# Mutations in an antibody Fv against a Nocardia ANTAR domain-containing protein

Target, an ANTAR domain-containing protein from Nocardia: MTIYTTDDWCMTSDRSHESAVRVADGWTLAWRCSWLPDRLLTRAQALAAMVLAEIVADGGCQHDERLQGRVIASAGELGIPVEQAVFVLSRRRSA

Starting Fv, numbered sequentially along each chain: VH: EVTLKESGPALVKPTQTLTLTCTFSGFSLSDSQIQVGWIRQPPGKALEWLANIDNKDNKQYNPSLKNRLTISKDTSKNQVVLTMTNMDPVDTATYYCARQANDAFAVWGQGTMVTVSS VL: DIQMTQSPSSLSASVGDRVTITCLASEDILRYLAWYQQKPGKAPKLLIYAASFLQSGVPSRFSGSGSGTDYTLTISSLQPEDFATYYCQQDVIIPQTFGGGTKVEIK

The two are predicted to dock like this:
Amino acid sequence: MTIYTTDDWCMTSDRSHESAVRVADGWTLAWRCSWLPDRLLTRAQALAAMVLAEIVADGGCQHDERLQGRVIASAGELGIPVEQAVFVLSRRRSA
Amino acid sequence: EVTLKESGPALVKPTQTLTLTCTFSGFSLSDSQIQVGWIRQPPGKALEWLANIDNKDNKQYNPSLKNRLTISKDTSKNQVVLTMTNMDPVDTATYYCARQANDAFAVWGQGTMVTVSS
Amino acid sequence: DIQMTQSPSSLSASVGDRVTITCLASEDILRYLAWYQQKPGKAPKLLIYAASFLQSGVPSRFSGSGSGTDYTLTISSLQPEDFATYYCQQDVIIPQTFGGGTKVEIK
């Protein structure tokens, strides 16, 4: 993965244009991710969202059975069906 | 057969710049899912990741060393080059290059020992 | 940075013993975990990737398990060639980080 964190305020990737930002201090639900704009997220959920974004940007989740456990874990952290996450993210890759 | 081999000086004086070359065969950095990384290990200590480079020239550096490291590639020569500036005795270590696929370093070079001493 | 804490730092065992090594990540690493074996004077060798997938050519007595922050490498019946130092590694957040190692010695 190429996910960077900046002073616990921002998550970025070299392989995906998606990002996450911490929008509040001192709260558990304090993160927002660019492809999930209507949800506040925990840090673990924000990281899971960024991991899925990078996997889909690389096209790997369609062709790589070893990524299934990682995709399932990340989608499970978010409470989103894997197919729904892939669908949303695939439409956003053109940025 | 995939192989990697590190080359460079065995001895460097403090403040000098270290240049290491990784020469590899059996794969190409033109493949979209392949990275080459550099990892070091001080004598008797744990492994420390330094830098990665991919086929699209995306480069990642250990933030603790970011201002000292430069990674580059020459795909026509099957080479990856690491430079590390302002060497210090604490940088004495074995330096490895390795092929990363699927977020794991599956194939490693033999390593090259670099000693930083007056 | 994600800290990877291995335990124990060293252990002594006999051939045939079941050996368990743990790796604790400072935050959820979503199964982006690898295990390596290193013998003195040699490069590390990949054993397990993606927490539980056995690398090609690695004996089936090695297995990996875990999720979230807690991961385990198990050697079901220790062999003479398994005396080495073992490292875990995460690759979910830059910088990639390794555990401090677990040295497995002959009892």

All structures and binding outcomes here were predicted by a model rather than measured.

## Heavy chain, D to A at position 54

With D changed to A at heavy position 54, the variant was predicted to bind about as well as the starting design, which remained the template. The aspartate, in CDR-H2, had formed a salt bridge with target R15, whereas alanine made no lasting contact. That charge pair apparently contributed little, as can happen when water competes for both partners.

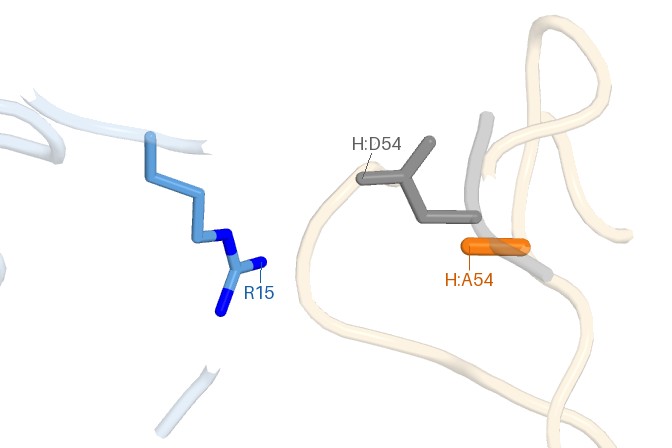
D to A at heavy position 54 beside target R15, with the old side chain in gray, the new one in orange and the target residue in blue. Each close-up shows one of several predicted models, with close polar atoms joined by dashes; a bond that most other predictions lack is treated as absent in the text.

## Heavy chain, Y to M at position 61

Mutating Y to M at heavy position 61 left predicted binding essentially unchanged, and the template was kept. This CDR-H2 tyrosine only grazed target Y4, and methionine did the same, suggesting that the aromatic ring added little to the interface.

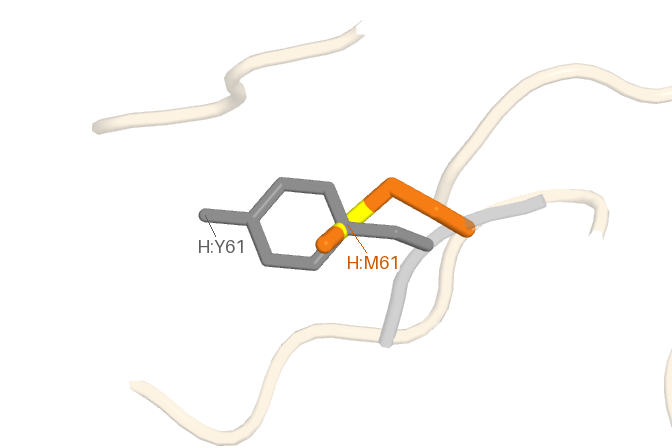
Y to M at heavy position 61, with no target residue near enough to draw.

## Light chain, F to N at position 53

The variant with F to N at light position 53 was predicted to bind worse and was set aside. In CDR-L2, phenylalanine had rested against target R66, but asparagine found no consistent partner. A flat ring can cover much of an arginine side chain in a way that a small amide cannot, which may explain the decline. Other contacts shifted too: light L30 exchanged target V51 for E77, and heavy Q60 lost touch with target Y4.

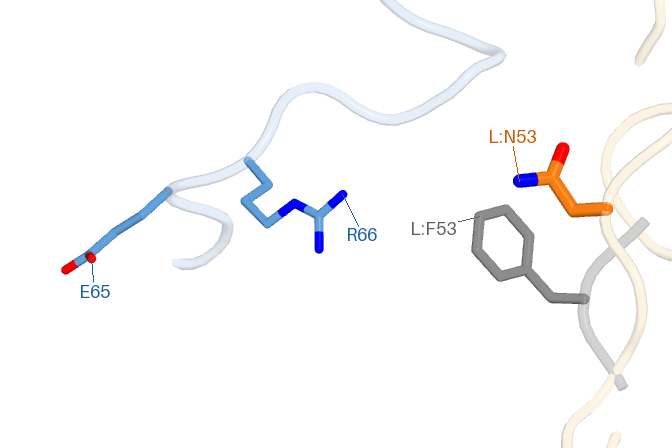
F to N at light position 53, with target E65 and R66.

## Heavy chain, Y to I at position 61

After Y to I at heavy position 61, the Fv was predicted to bind much like the template, which stayed in place. Isoleucine brushed target Y4 as lightly as tyrosine and methionine had. A backbone hydrogen bond appeared between light R31 and target R70, without evident benefit.

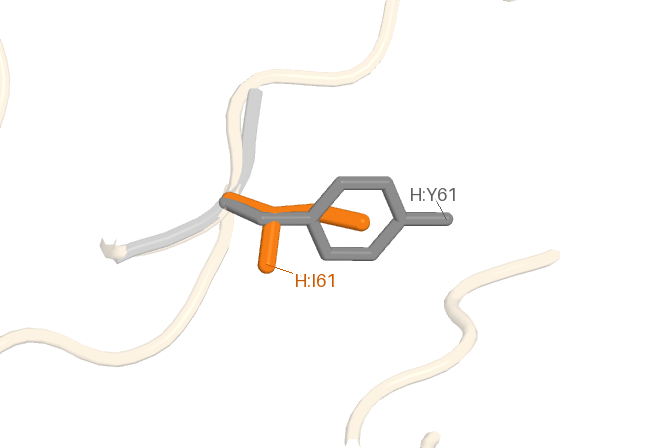
Y to I at heavy position 61, with no target residue close enough to show.

## Heavy chain, Q to F at position 60

Changing Q to F at heavy position 60 gave a variant predicted to bind far worse, and it was dropped. This CDR-H2 glutamine had lain against target T2 and Y4 while hydrogen bonding to target D14. With phenylalanine, the complex could not be modelled reliably, so there were no new contacts to interpret. One plausible cause is that the ring offered no hydrogen bond donor to the target's carboxylate.

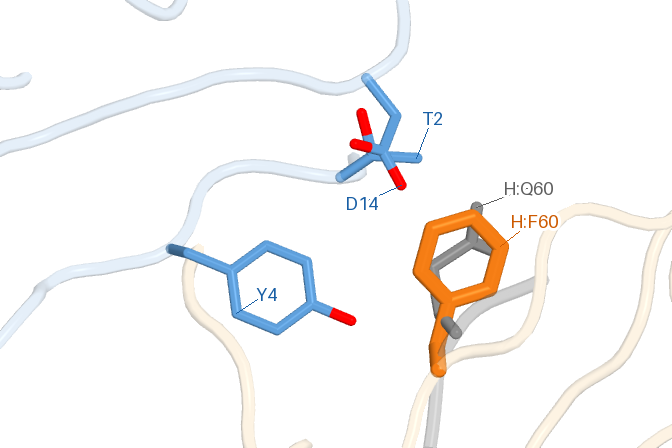
Q to F at heavy position 60, with target T2, Y4 and D14.

## Light chain, I to V at position 93

I to V at light position 93 made no appreciable difference to predicted binding, so isoleucine stayed. From CDR-L3, it had touched target T5 and L47, while the shorter valine met target I3. One hydrophobic contact may simply have compensated for the others.

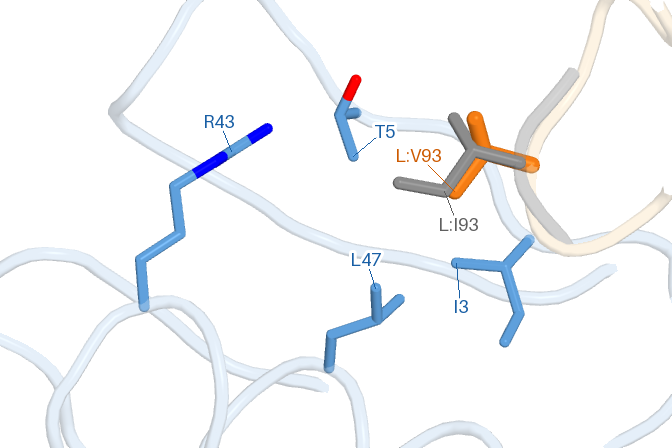
I to V at light position 93, among target I3, T5, R43 and L47.

## Heavy chain, N to K at position 102

A variant carrying N to K at heavy position 102 was predicted to bind neither better nor worse and was not adopted. The CDR-H3 asparagine had leaned on target R66 and made a backbone hydrogen bond with target R70. Lysine lost that bond and brought a positive charge near R66, yet still lay against it. Its long, flexible side chain may have preserved enough contact to offset the repulsion.

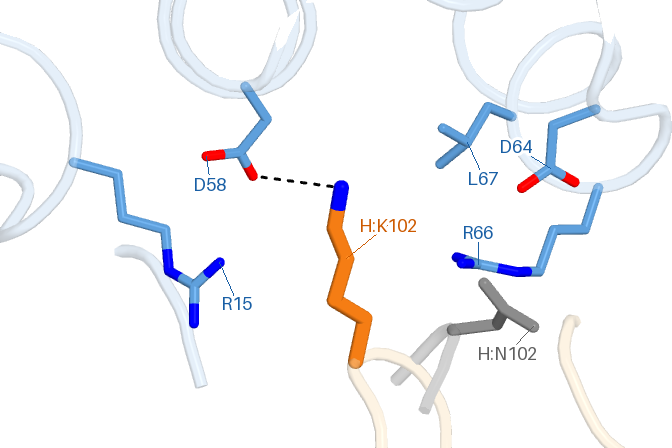
N to K at heavy position 102, with target R15, D58, D64, R66 and L67.

## Heavy chain, Q to H at position 60

With Q to H at heavy position 60, the Fv was predicted to bind better, and it became the template. Histidine kept the hydrogen bond to target D14 and the contact with target Y4, and it fitted against D14 in place of target T2. Unlike phenylalanine, histidine has ring nitrogens that can donate hydrogen bonds, which probably suited a site bordered by both a tyrosine and an aspartate.

The surroundings also adjusted. Heavy N58 met target D14, and light R31 gained a backbone hydrogen bond with target R70 as heavy N102 lost its own. Heavy D54 gave up its salt bridge with target R15 and sat near the like-charged D14, so the improvement came despite some apparently unfavorable changes.

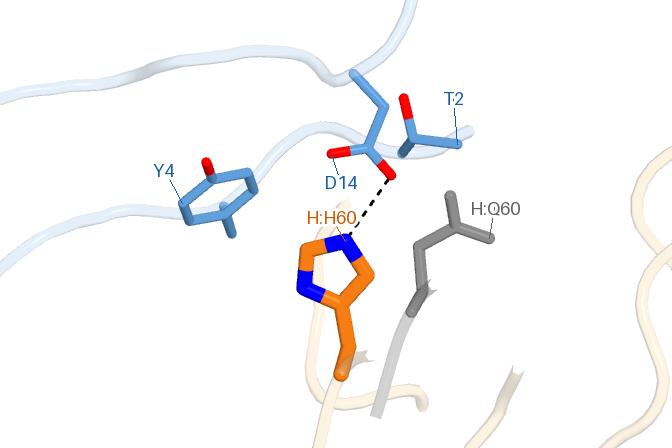
Q to H at heavy position 60, with target T2, Y4 and D14.

## Light chain, Y to R at position 32

Y to R at light position 32 produced a variant predicted to bind worse than the new template, so tyrosine was retained. Its ring, in CDR-L1, had nestled against target M1, V51 and R70. Arginine still reached M1 and V51, but put a positive charge beside R70. Replacing an aromatic contact with repulsion was the likely cost, and the return of the salt bridge between heavy D54 and target R15 did not rescue the variant.

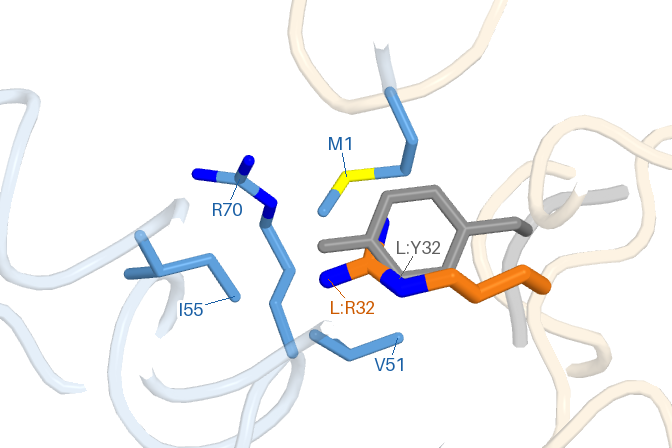
Y to R at light position 32, with target M1, V51, I55 and R70.

## Light chain, I to A at position 94

The mutation I to A at light position 94 was predicted to make the Fv bind better, and it joined heavy H60 in the template. This CDR-L3 isoleucine had contacted target T2 and Y4, with a hydrogen bond joining its backbone to that of target I3. Alanine preserved the bond and the Y4 contact but no longer touched T2.

Meanwhile, light D91 moved its hydrogen bonds from target M1 to T2, and heavy N52 gained one to target Y4. The smaller side chain may have given the target's N-terminal segment room to settle against these neighbors.

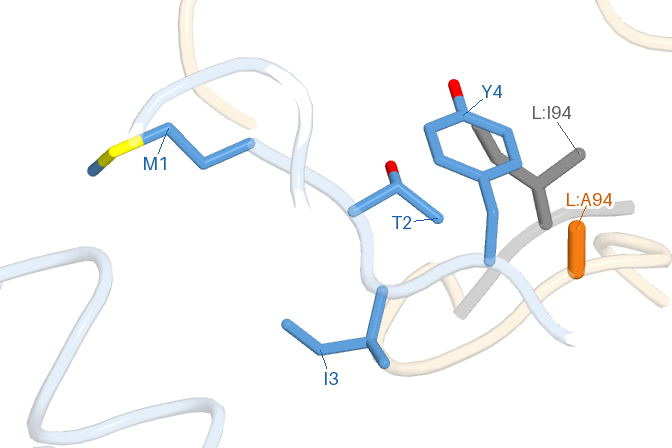
I to A at light position 94, alongside target M1, T2, I3 and Y4.

## Light chain, E to V at position 27

Carrying E to V at light position 27, the Fv was predicted to bind worse, and the mutation was discarded. The CDR-L1 glutamate had formed a salt bridge with R43 on a target helix. Valine, shorter and uncharged, held no stable contact. Since the other contacts were unchanged, this charge pair seemed to matter more than the one made by heavy D54.

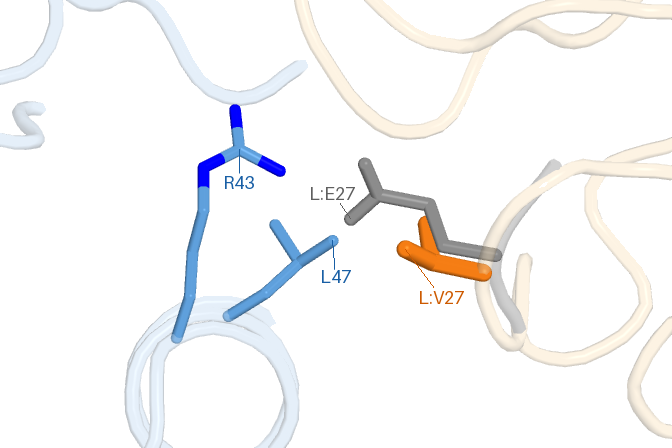
E to V at light position 27, with target R43 and L47.

## Heavy chain, H to L at position 60

The variant with H to L at heavy position 60 was predicted to bind far worse, and histidine stayed. Histidine had sat against target Y4 and D14 and hydrogen bonded to the latter, while leucine yielded no trustworthy arrangement of the complex. Both nonpolar residues tried here had thus fared much worse than glutamine or histidine, pointing to a need for a polar partner for D14.

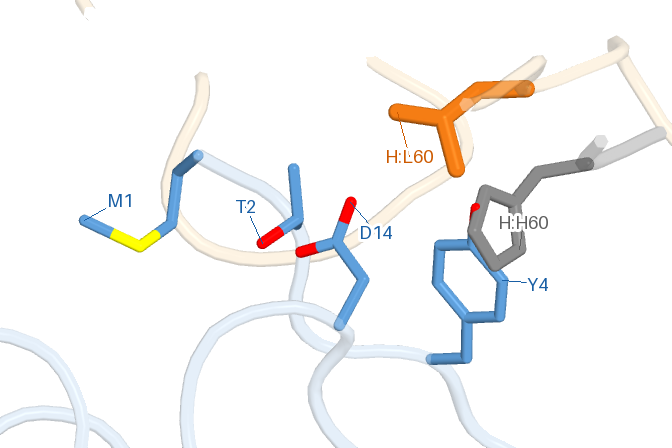
H to L at heavy position 60, with target M1, T2, Y4 and D14.

## Light chain, R to L at position 31

Mutating R to L at light position 31 gave a variant predicted to bind better, which became the template with heavy H60 and light A94 still in place. This CDR-L1 position kept its backbone hydrogen bond with target R70, and leucine added contact with target G69. Glycine leaves an open patch on a helix that a nonpolar side chain can cover. Removing a positive charge near R70 may also have helped.

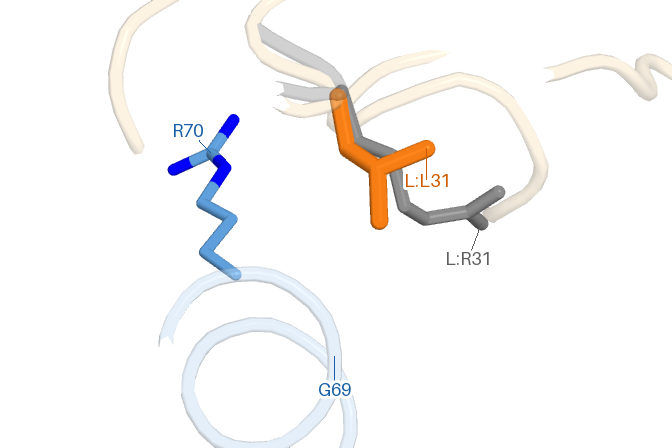
R to L at light position 31, beside target G69 and R70.

## Heavy chain, D to I at position 103

Predicted binding held roughly steady after D to I at heavy position 103, and the template was unchanged. The CDR-H3 aspartate had touched target M1 and R70, hydrogen bonding to the backbone of the former and forming a salt bridge with the latter. Isoleucine instead rested on target R66. New hydrogen bonds, from heavy Q33 to target D58 and from heavy N102 to target M1 and R15, may have balanced the losses.

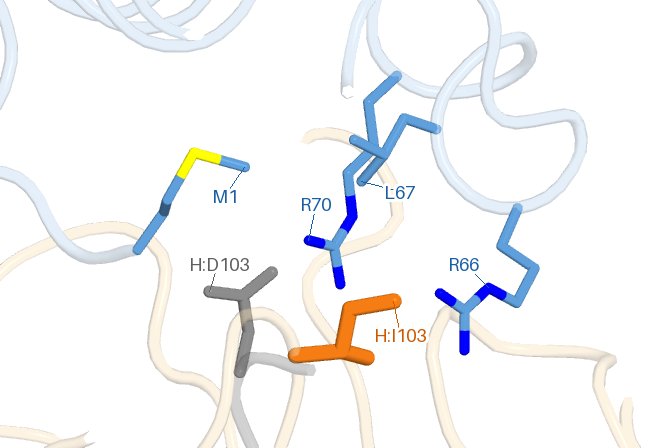
D to I at heavy position 103, with target M1, R66, L67 and R70.

## Light chain, D to S at position 91

With D to S at light position 91, the variant was predicted to bind on a par with the template and was not carried forward. Serine kept this CDR-L3 position's backbone hydrogen bond with target T2, but lost the aspartate's side-chain bond and close fit to that residue. The bond between heavy N52 and target Y4 also disappeared, suggesting that these interactions were dispensable.

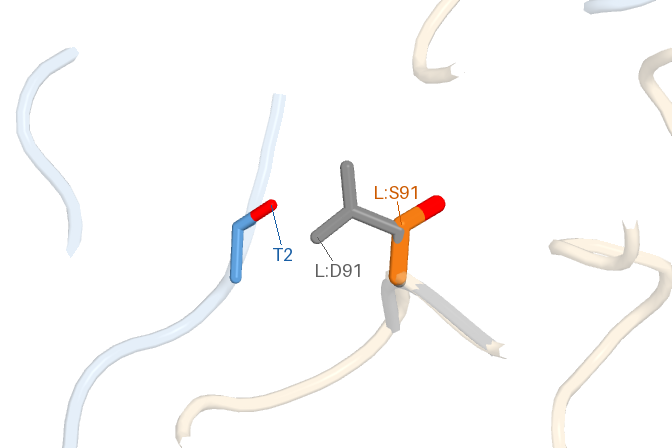
D to S at light position 91, beside target T2.

## Heavy chain, N to K at position 102 on the updated template

Tried on the updated template, N to K at heavy position 102 again left predicted binding about the same and was not kept. Here asparagine both touched and hydrogen bonded to target R66, whereas lysine only touched it. The contact with R66 was the common feature in both backgrounds, and the hydrogen bond appeared optional.

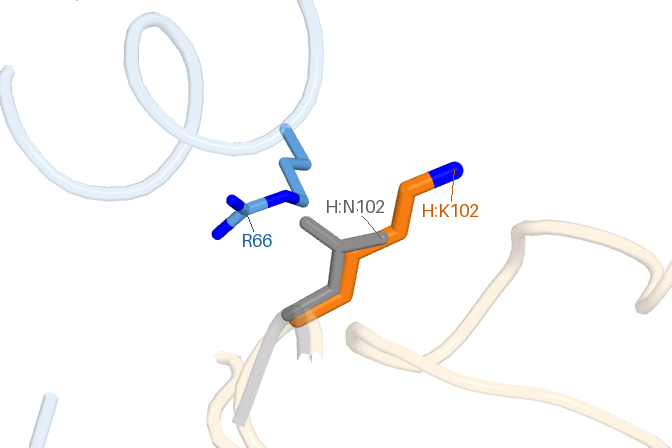
N to K at heavy position 102, beside target R66.

## Light chain, D to N at position 91

D to N at light position 91 yielded a variant predicted to bind about equally well, so aspartate remained. Like serine, asparagine retained only the backbone hydrogen bond with target T2, and heavy N52 again lost its bond to target Y4. Light Q96 came into contact with T2. Together, these variants suggested that light position 91 did not need a negative charge.

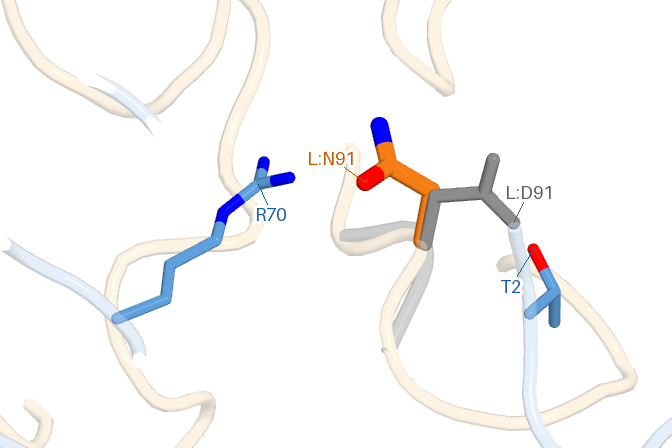
D to N at light position 91, with target T2 and R70.

## The final design

The best design overall combined Q to H at heavy position 60, I to A at light position 94 and R to L at light position 31. It was predicted to bind far better than the starting Fv, and its interface was modelled with confidence.

Final sequence: VH: EVTLKESGPALVKPTQTLTLTCTFSGFSLSDSQIQVGWIRQPPGKALEWLANIDNKDNKHYNPSLKNRLTISKDTSKNQVVLTMTNMDPVDTATYYCARQANDAFAVWGQGTMVTVSS VL: DIQMTQSPSSLSASVGDRVTITCLASEDILLYLAWYQQKPGKAPKLLIYAASFLQSGVPSRFSGSGSGTDYTLTISSLQPEDFATYYCQQDVIAPQTFGGGTKVEIK

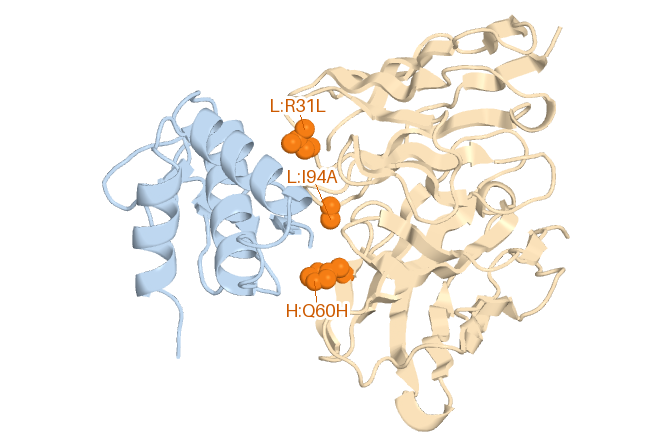
The whole final complex, with the target in pale blue, the binder in pale orange and the side chains that differ from the start as orange spheres.

## What this target wants from a binder

The predictions were most sensitive at heavy position 60. They favored a side chain able to lie against target Y4 while hydrogen bonding to target D14, with histidine ahead of glutamine. Along the target's N-terminal segment, they favored a small residue at light position 94, with backbone hydrogen bonds from CDR-L3 preserved.

On the target's arginine-rich helices, the predictions favored aromatic rings at light positions 32 and 53, against target R70 and R66 respectively. They also favored leucine at light position 31 over target G69, and glutamate at light position 27 opposite target R43. Heavy positions 54, 61, 102 and 103 and light positions 91 and 93 tolerated the substitutions tried.

The changes to avoid, by these predictions, were a nonpolar residue at heavy position 60, a positive charge beside target R70 at light position 31 or 32, and the loss of either the ring at light position 53 or the acid at light position 27.